# Editing a minibinder against a DUF1858 domain-containing protein

The target, a DUF1858 domain-containing protein from Carnobacteriaceae: MKEISLNDTVYDTVSKHPEVREVIVGLGFSPLRDDKMLQTAGRMMTLGKAAKQFGISYETIVTTMQNNGFQVKEKHL

The starting design, an 87-residue minibinder: MSAEERRALNRVRDTILKIKMLLIDLVEQIARLIRVIFVRGGGSPEDQREIAEVLRNIAAAIALIKEYPPELQRQIREYRRVRRASS

Computed backbone of the complex, before any changes:
């Protein structure tokens, strides 16, 4: 099972696992479908920070990532 | 709500979210710049590379922040037109 970190930037996570991009977009991060947004805001934004900004729970992220074959390294936001 | 109206509204919402994300990014890059210069001293070769990187990131964010508000205005006008036509 592949592993991701909520403390990695969205840019780095998508660089390592390109298939995660659509998973992240589906969680409610629709701007990240735009390459310009991924290459700007995505370089500073972590999944943990994005979750707080968009009001997405840790459990929702973990469940969604696990359903897509990714284990989340952290135990909480 | 019609499908056309829904699509037009989603475009407006998506552009607002892009602007929000860029403003947050800009604040974070400025905070990063302050840390490198005033906390770390800014003198090491590593610090100078990070300063250059942060300045590039700020310029890129500003370019998009300048691009999206006119687009948002156009999308809002289109959404209002579509909504009025479907009422």
């Amino acid at each position: 099972m592949k592993e991701i970190s909520l403390n990695d930037t969205v840019y780095d996570t998508v660089s390592k696992h390109p298939e995660v991009r659509e998973v992240i977009v589906g969680l409610g991060f629709s701007p990240l479908r735009d390459d310009k947004m991924l290459q700007t805001a995505g370089r500073m934004m972590t999944l943990g920070k994005a979750a707080k900004q968009f009001g997405i729970s840790y459990e929702t992220i973990v469940t969604t990532m696990q359903n897509n074959g990714f284990q989340v390294k952290e135990k909480h936001l | 709500m019609s499908a056309e109206e829904r699509r037009a509204l989603n475009r407006v919402r998506d552009t607002i979210l892009k602007i929000k994300m860029l403003l947050i990014d800009l604040v974070e890059q400025i905070a990063r710049l302050i840390r490198v210069i005033f906390v770390r001293g800014g003198g090491s070769p590593e610090d100078q590379r990070e300063i250059a990187e942060v300045l590039r990131n700020i310029a890129a964010a500003i370019a998009l922040i300048k691009e999206y508000p006119p687009e948002l205005q156009r999308q809002i006008r289109e959404y209002r037109r579509v909504r009025r036509a479907s009422s």

The site is mostly helical. The target's Pro31, Leu32, Met37, Ala41, Met44, Met45 and Phe54 offer nonpolar surface, while Ser30, Asp34, Lys36, Thr40, Lys49 and Gln53 add polar and charged groups. The binder meets them mainly through helix 1, with support from helix 2.

All structures and effects on binding described here come from computational prediction, not from experiment. Each trial edits the best design so far, called the template, and is compared with it.

## Trial 1: K20S + L22Q

K20S + L22Q is predicted to be severely damaging. In the template's helix 1, Lys20 only grazes target Gln53, while Leu22 rests against target Met37. The edited binder cannot be placed reliably on the target. Putting a polar amide beside the methionine is a plausible cause, but neither edit is tested alone.

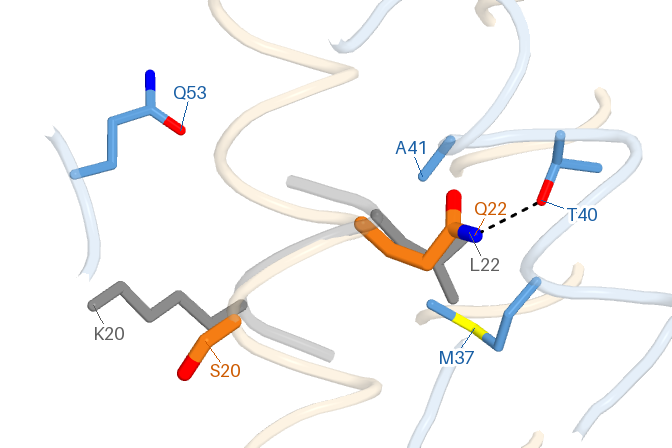
L22Q + K20S, with old side chains in gray, new ones in orange, and target Met37, Thr40, Ala41 and Gln53 in blue. These views use one predicted model apiece and draw its polar contacts as dashes; a bond that most other predictions lack is treated as absent in the text.

## Trial 2: D25E + Y68H

D25E + Y68H is predicted to be tolerated, and the template stays. Binder Asp25 touches target Ala41 and Met44; the longer glutamate reaches Met44 and Met45 and forms a salt bridge with Lys49. On helix 2, Asn57 gains contact with target Met44, but His68 loses the tyrosine's hydrogen bond to target Asp34 and its contact with Met37. Gains and losses may cancel.

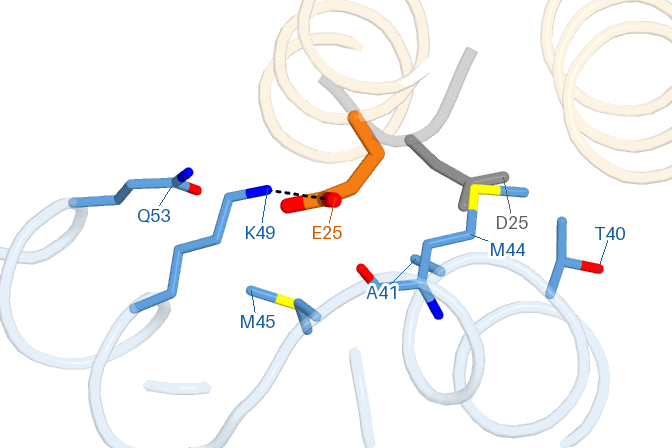
D25E beside target Thr40, Ala41, Met44, Met45, Lys49 and Gln53.

## Trial 3: D25N + E67L

D25N + E67L is expected to enhance affinity, and both edits enter the template. Binder Asn25 keeps target Ala41 but leaves Met44, which binder Glu53 and Asn57 now touch. Asn57 also hydrogen bonds to the backbone of target Thr40. Binder position 67 only brushes target Lys36, before and after. Removing a charge from a nonpolar patch may help, although the two edits cannot be separated.

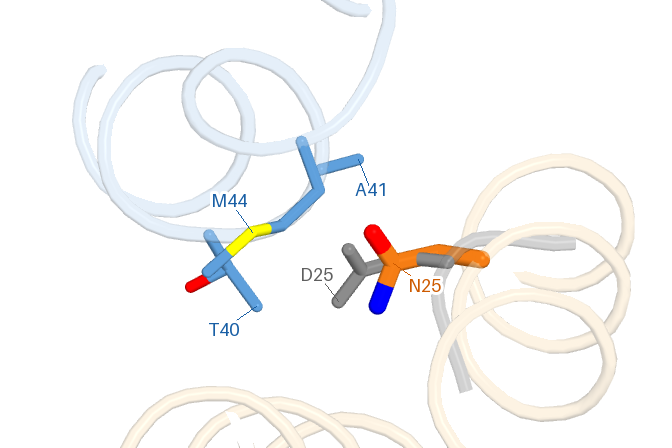
D25N with target Thr40, Ala41 and Met44.

## Trial 4: N25V

N25V is predicted to be advantageous and is carried forward. Where the asparagine meets only target Ala41, valine also lies against Met44 and Met45. Binder Leu67 and Tyr68 gain contact with target Lys36 and Met37, respectively. A compact hydrocarbon side chain appears to suit position 25 well enough to outweigh losses elsewhere, including the hydrogen bond from binder Asn57.

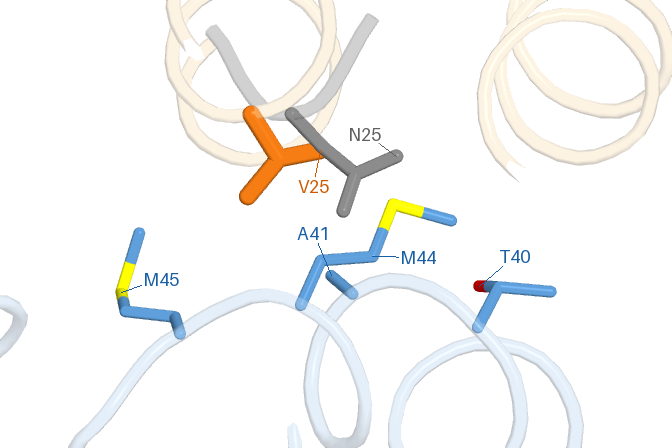
N25V with target Thr40, Ala41, Met44 and Met45.

## Trial 5: I24T

I24T is expected to leave affinity about the same and is not adopted. Both side chains reach from helix 1 to target Gln53, and binder Met21 picks up target Leu32. The contact with glutamine seems indifferent to whether this small branched residue carries a hydroxyl.

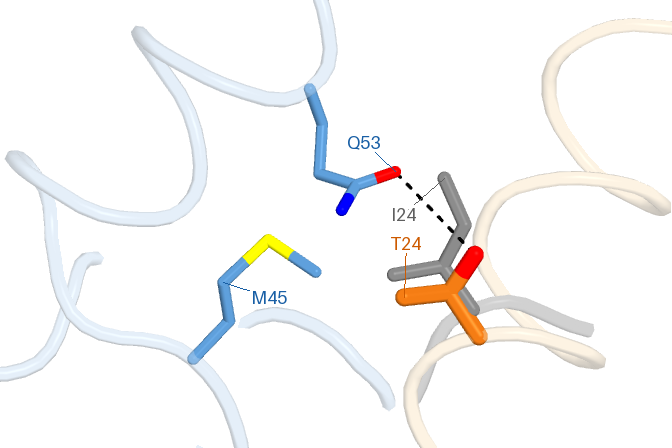
I24T beside target Met45 and Gln53.

## Trial 6: E28L

E28L is predicted to be tolerated, leaving the template unchanged. Leucine keeps the contact between helix 1 and target Lys49 but cannot form the glutamate's salt bridge. That bridge may be worth little, or new contacts may compensate, such as a hydrogen bond from binder Gln29 to the backbone of target Met44.

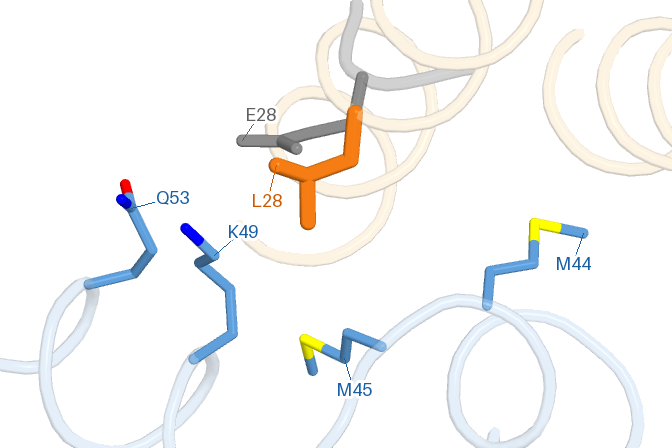
E28L with target Met44, Met45, Lys49 and Gln53.

## Trial 7: D14V + I24W + A61I

Together, D14V + I24W + A61I are expected to enhance affinity, giving a new template. Binder Ile24 leans only on target Gln53, whereas tryptophan spreads across Met45, Lys49, Ala50, Gln53 and Phe54. On helix 2, Ile61 reaches target Met44, where alanine has no lasting contact.

Binder Val14 gives up the hydrogen bond to target Ser30, and binder Glu28 loses its salt bridge. Broader nonpolar coverage probably repays these losses, though no single edit can be credited.

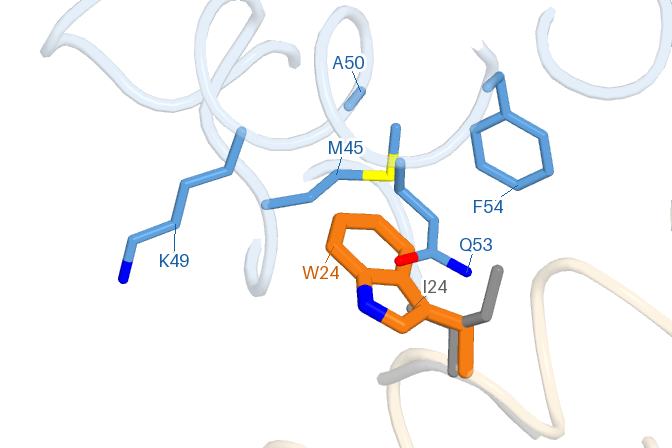
I24W with target Met45, Lys49, Ala50, Gln53 and Phe54.

## Trial 8: V14T + N57L + L67D

V14T + N57L + L67D is expected to reduce affinity and is set aside. Binder Thr14 restores a hydrogen bond to target Ser30, and Leu57 touches target Met44 as the asparagine does. Binder Asp67, however, loses the leucine's contact with target Lys36 and forms no steady salt bridge in its place. That loss may contribute, but the contacts do not single out a cause.

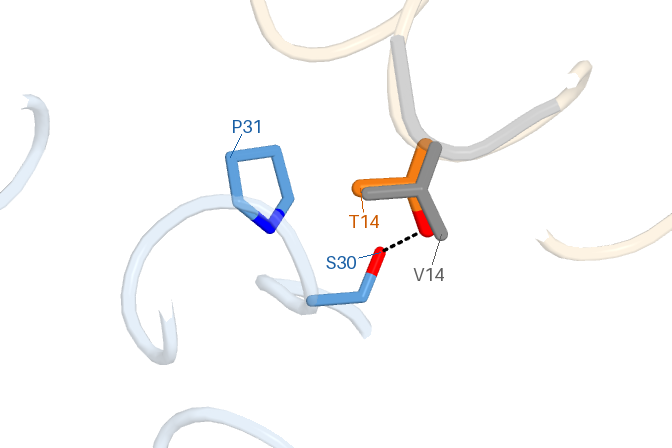
V14T beside target Ser30 and Pro31.

## Trial 9: L22K + N57P + A60S

The prediction for L22K + N57P + A60S is a large loss of affinity, so the template stands. Before the edits, binder Leu22 meets target Met37, Asn57 meets target Met44, and Ala60 skims target Thr40. Afterward, no dependable complex emerges. Lysine brings charge to a nonpolar contact, and proline, which lacks a backbone amide hydrogen, may disrupt helix 2.

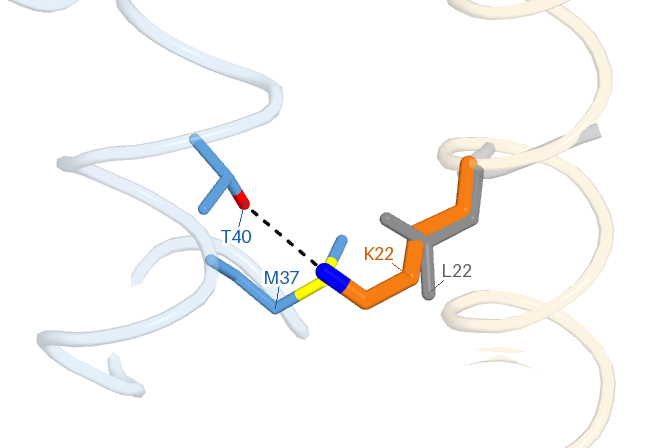
L22K with target Met37 and Thr40.

## Trial 10: M21W

M21W is predicted to be damaging and is not kept. Binder Met21 sits among target Pro31, Leu32, Met37, Ala41 and Met45. Tryptophan retains these neighbors and adds Val10, Gly42 and Phe54, but binder Trp24 loses target Lys49 and Ala50. The rigid ring may unsettle the surrounding fit in a way that flexible methionine avoids.

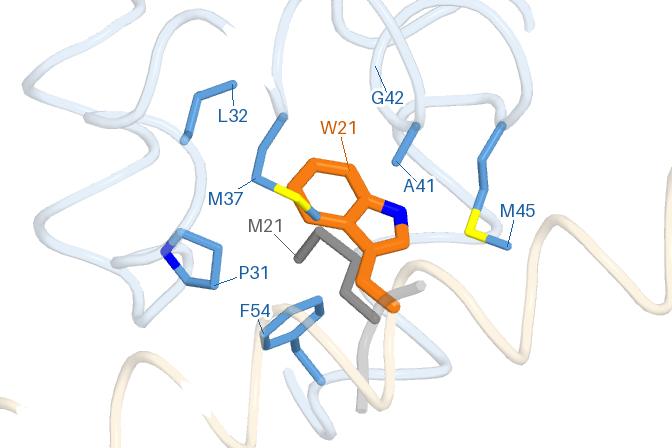
M21W among target Pro31, Leu32, Met37, Ala41, Gly42, Met45 and Phe54.

## Trial 11: M21Q

M21Q is expected to reduce affinity sharply, and methionine stays. The variant has no trustworthy placement on the target. Glutamine is close to methionine in size, so polarity is the likely problem: its amide would shed water to enter a nonpolar pocket with few hydrogen bonding partners.

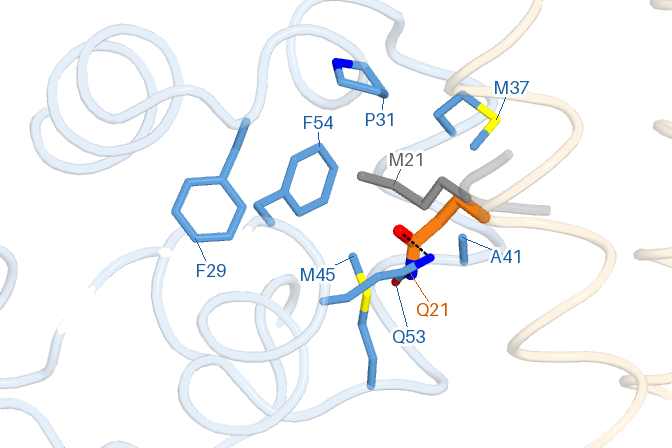
M21Q with target Phe29, Pro31, Met37, Ala41, Met45, Gln53 and Phe54.

## Trial 12: Q29I + L64D + Y68F

Q29I + L64D + Y68F is predicted to be damaging and is dropped. Binder position 29 still touches target Met44. On helix 2, Asp64 keeps the leucine's contacts with target Lys36 and Thr40 and adds a hydrogen bond to Thr40. Binder Phe68 stays against target Met37 but lacks the hydroxyl that bonds to Asp34. Either that loss or partial burial of the new carboxylate could explain the result.

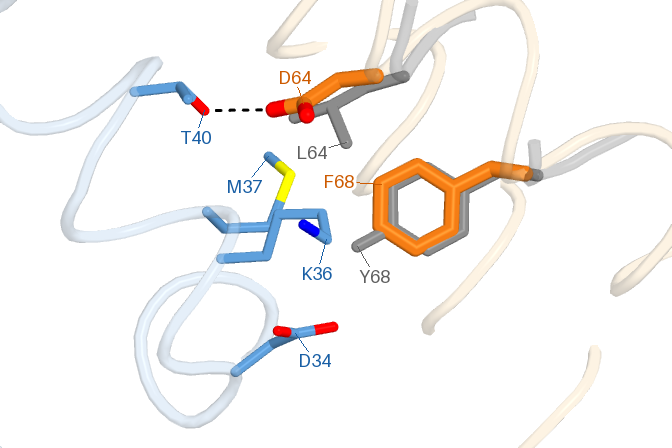
L64D + Y68F with target Asp34, Lys36, Met37 and Thr40.

## Trial 13: K18R

Reduced affinity is expected from K18R, so the template keeps its lysine. Both helix 1 side chains touch target Pro31, Asp34 and Met37 and form a salt bridge with Asp34, and binder Met21 even gains target Phe54. The contacts do not explain this outcome.

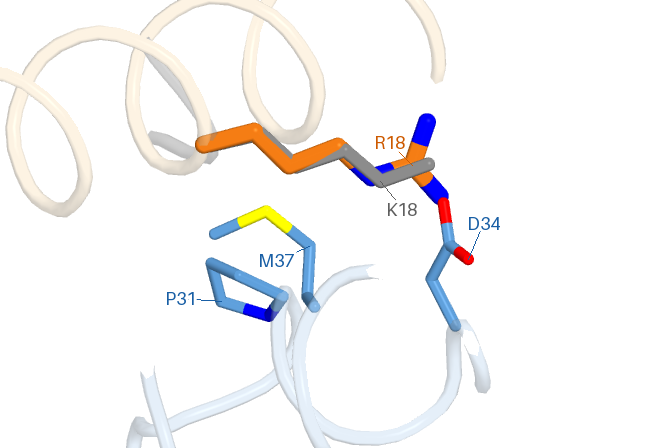
K18R beside target Pro31, Asp34 and Met37.

## Trial 14: K18G + N57A

K18G + N57A is expected to reduce affinity, and neither edit is retained. Binder Gly18 loses the salt bridge to target Asp34 and scarcely reaches Pro31 and Met37, while binder Ala57 keeps contact with target Met44. Losing the lysine is the likelier cause, especially as glycine also tends to destabilize helices, but the edit is not isolated.

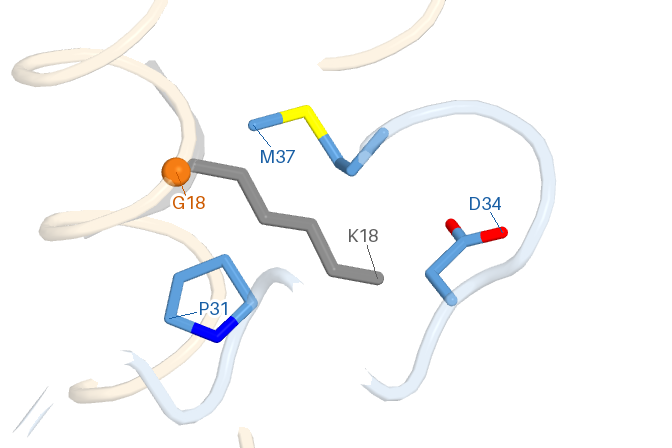
K18G beside target Pro31, Asp34 and Met37.

## Trial 15: L22F + A60S

L22F + A60S is predicted to be highly damaging, and the template holds. Binder Phe22 extends beyond target Met37 to Thr40 and Ala41, while Ser60 has no persistent target contact. Elsewhere, binder Met21, Trp24 and Leu67 lose target Ala41, Phe54 and Lys36, respectively. These scattered losses suggest that the larger ring shifts the interface, although the serine may share the blame.

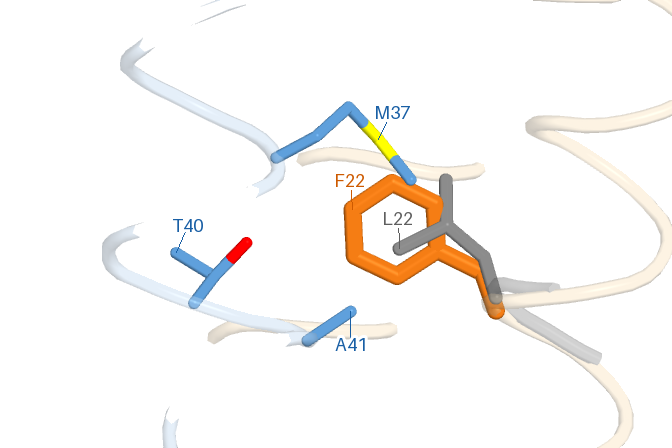
L22F with target Met37, Thr40 and Ala41.

## Trial 16: L22F + V25A

L22F + V25A is expected to reduce affinity greatly and is not carried forward. In the template, Leu22 meets target Met37, and Val25 covers target Ala41, Met44 and Met45. The variant's arrangement on the target is too uncertain to interpret. Phenylalanine may crowd one spot while alanine underfills the next.

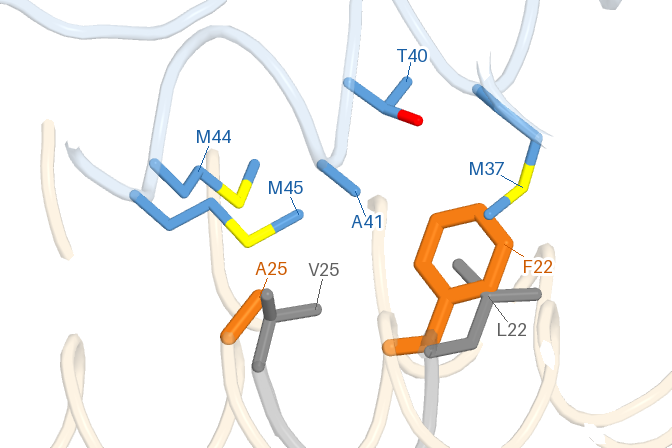
V25A + L22F with target Met37, Thr40, Ala41, Met44 and Met45.

## The final design and what the target favors

The best design is the template from trial 7: MSAEERRALNRVRVTILKIKMLLWVLVEQIARLIRVIFVRGGGSPEDQREIAEVLRNIAAIIALIKLYPPELQRQIREYRRVRRASS

It carries D14V + I24W + D25V + A61I + E67L relative to the start. It is predicted to bind far better, and its interface is modelled with confidence.

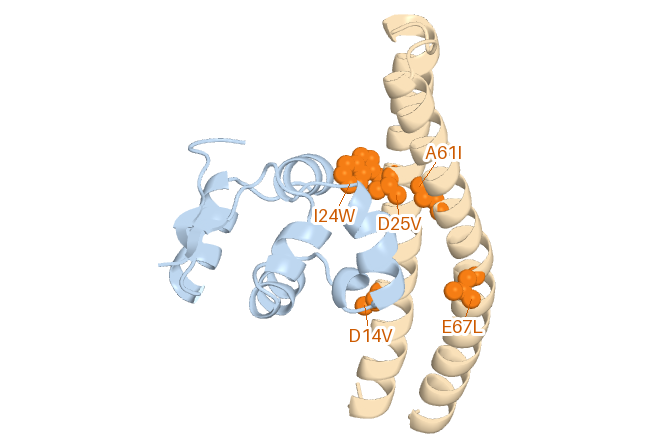
The final complex, with the target in pale blue, the binder in pale orange, and side chains that differ from the start as orange spheres.

The predictions favor a well-fitted nonpolar face on binder helix 1. Flexible Met21 fills the pocket around target Leu32, Leu22 lies against target Met37, and compact Val25 covers target Ala41, Met44 and Met45. A broad aromatic at binder position 24 and aliphatic side chains at 61 and 67 belong to favored combinations, though their separate contributions are unknown.

Around this core, the predictions favor keeping binder Lys18 and Tyr68 as polar partners of target Asp34, and binder Leu64 against target Lys36 and Thr40. The hydrogen bond from binder position 14 and the salt bridge from position 28 appear dispensable.

The changes to avoid, judging by the disfavored designs, are polar or bulky aromatic residues at binder positions 21 and 22, arginine or glycine at 18, and possibly aspartate at 64 or 67 and proline within helix 2. Matching the size and polarity of each spot appears to matter more than touching additional target residues.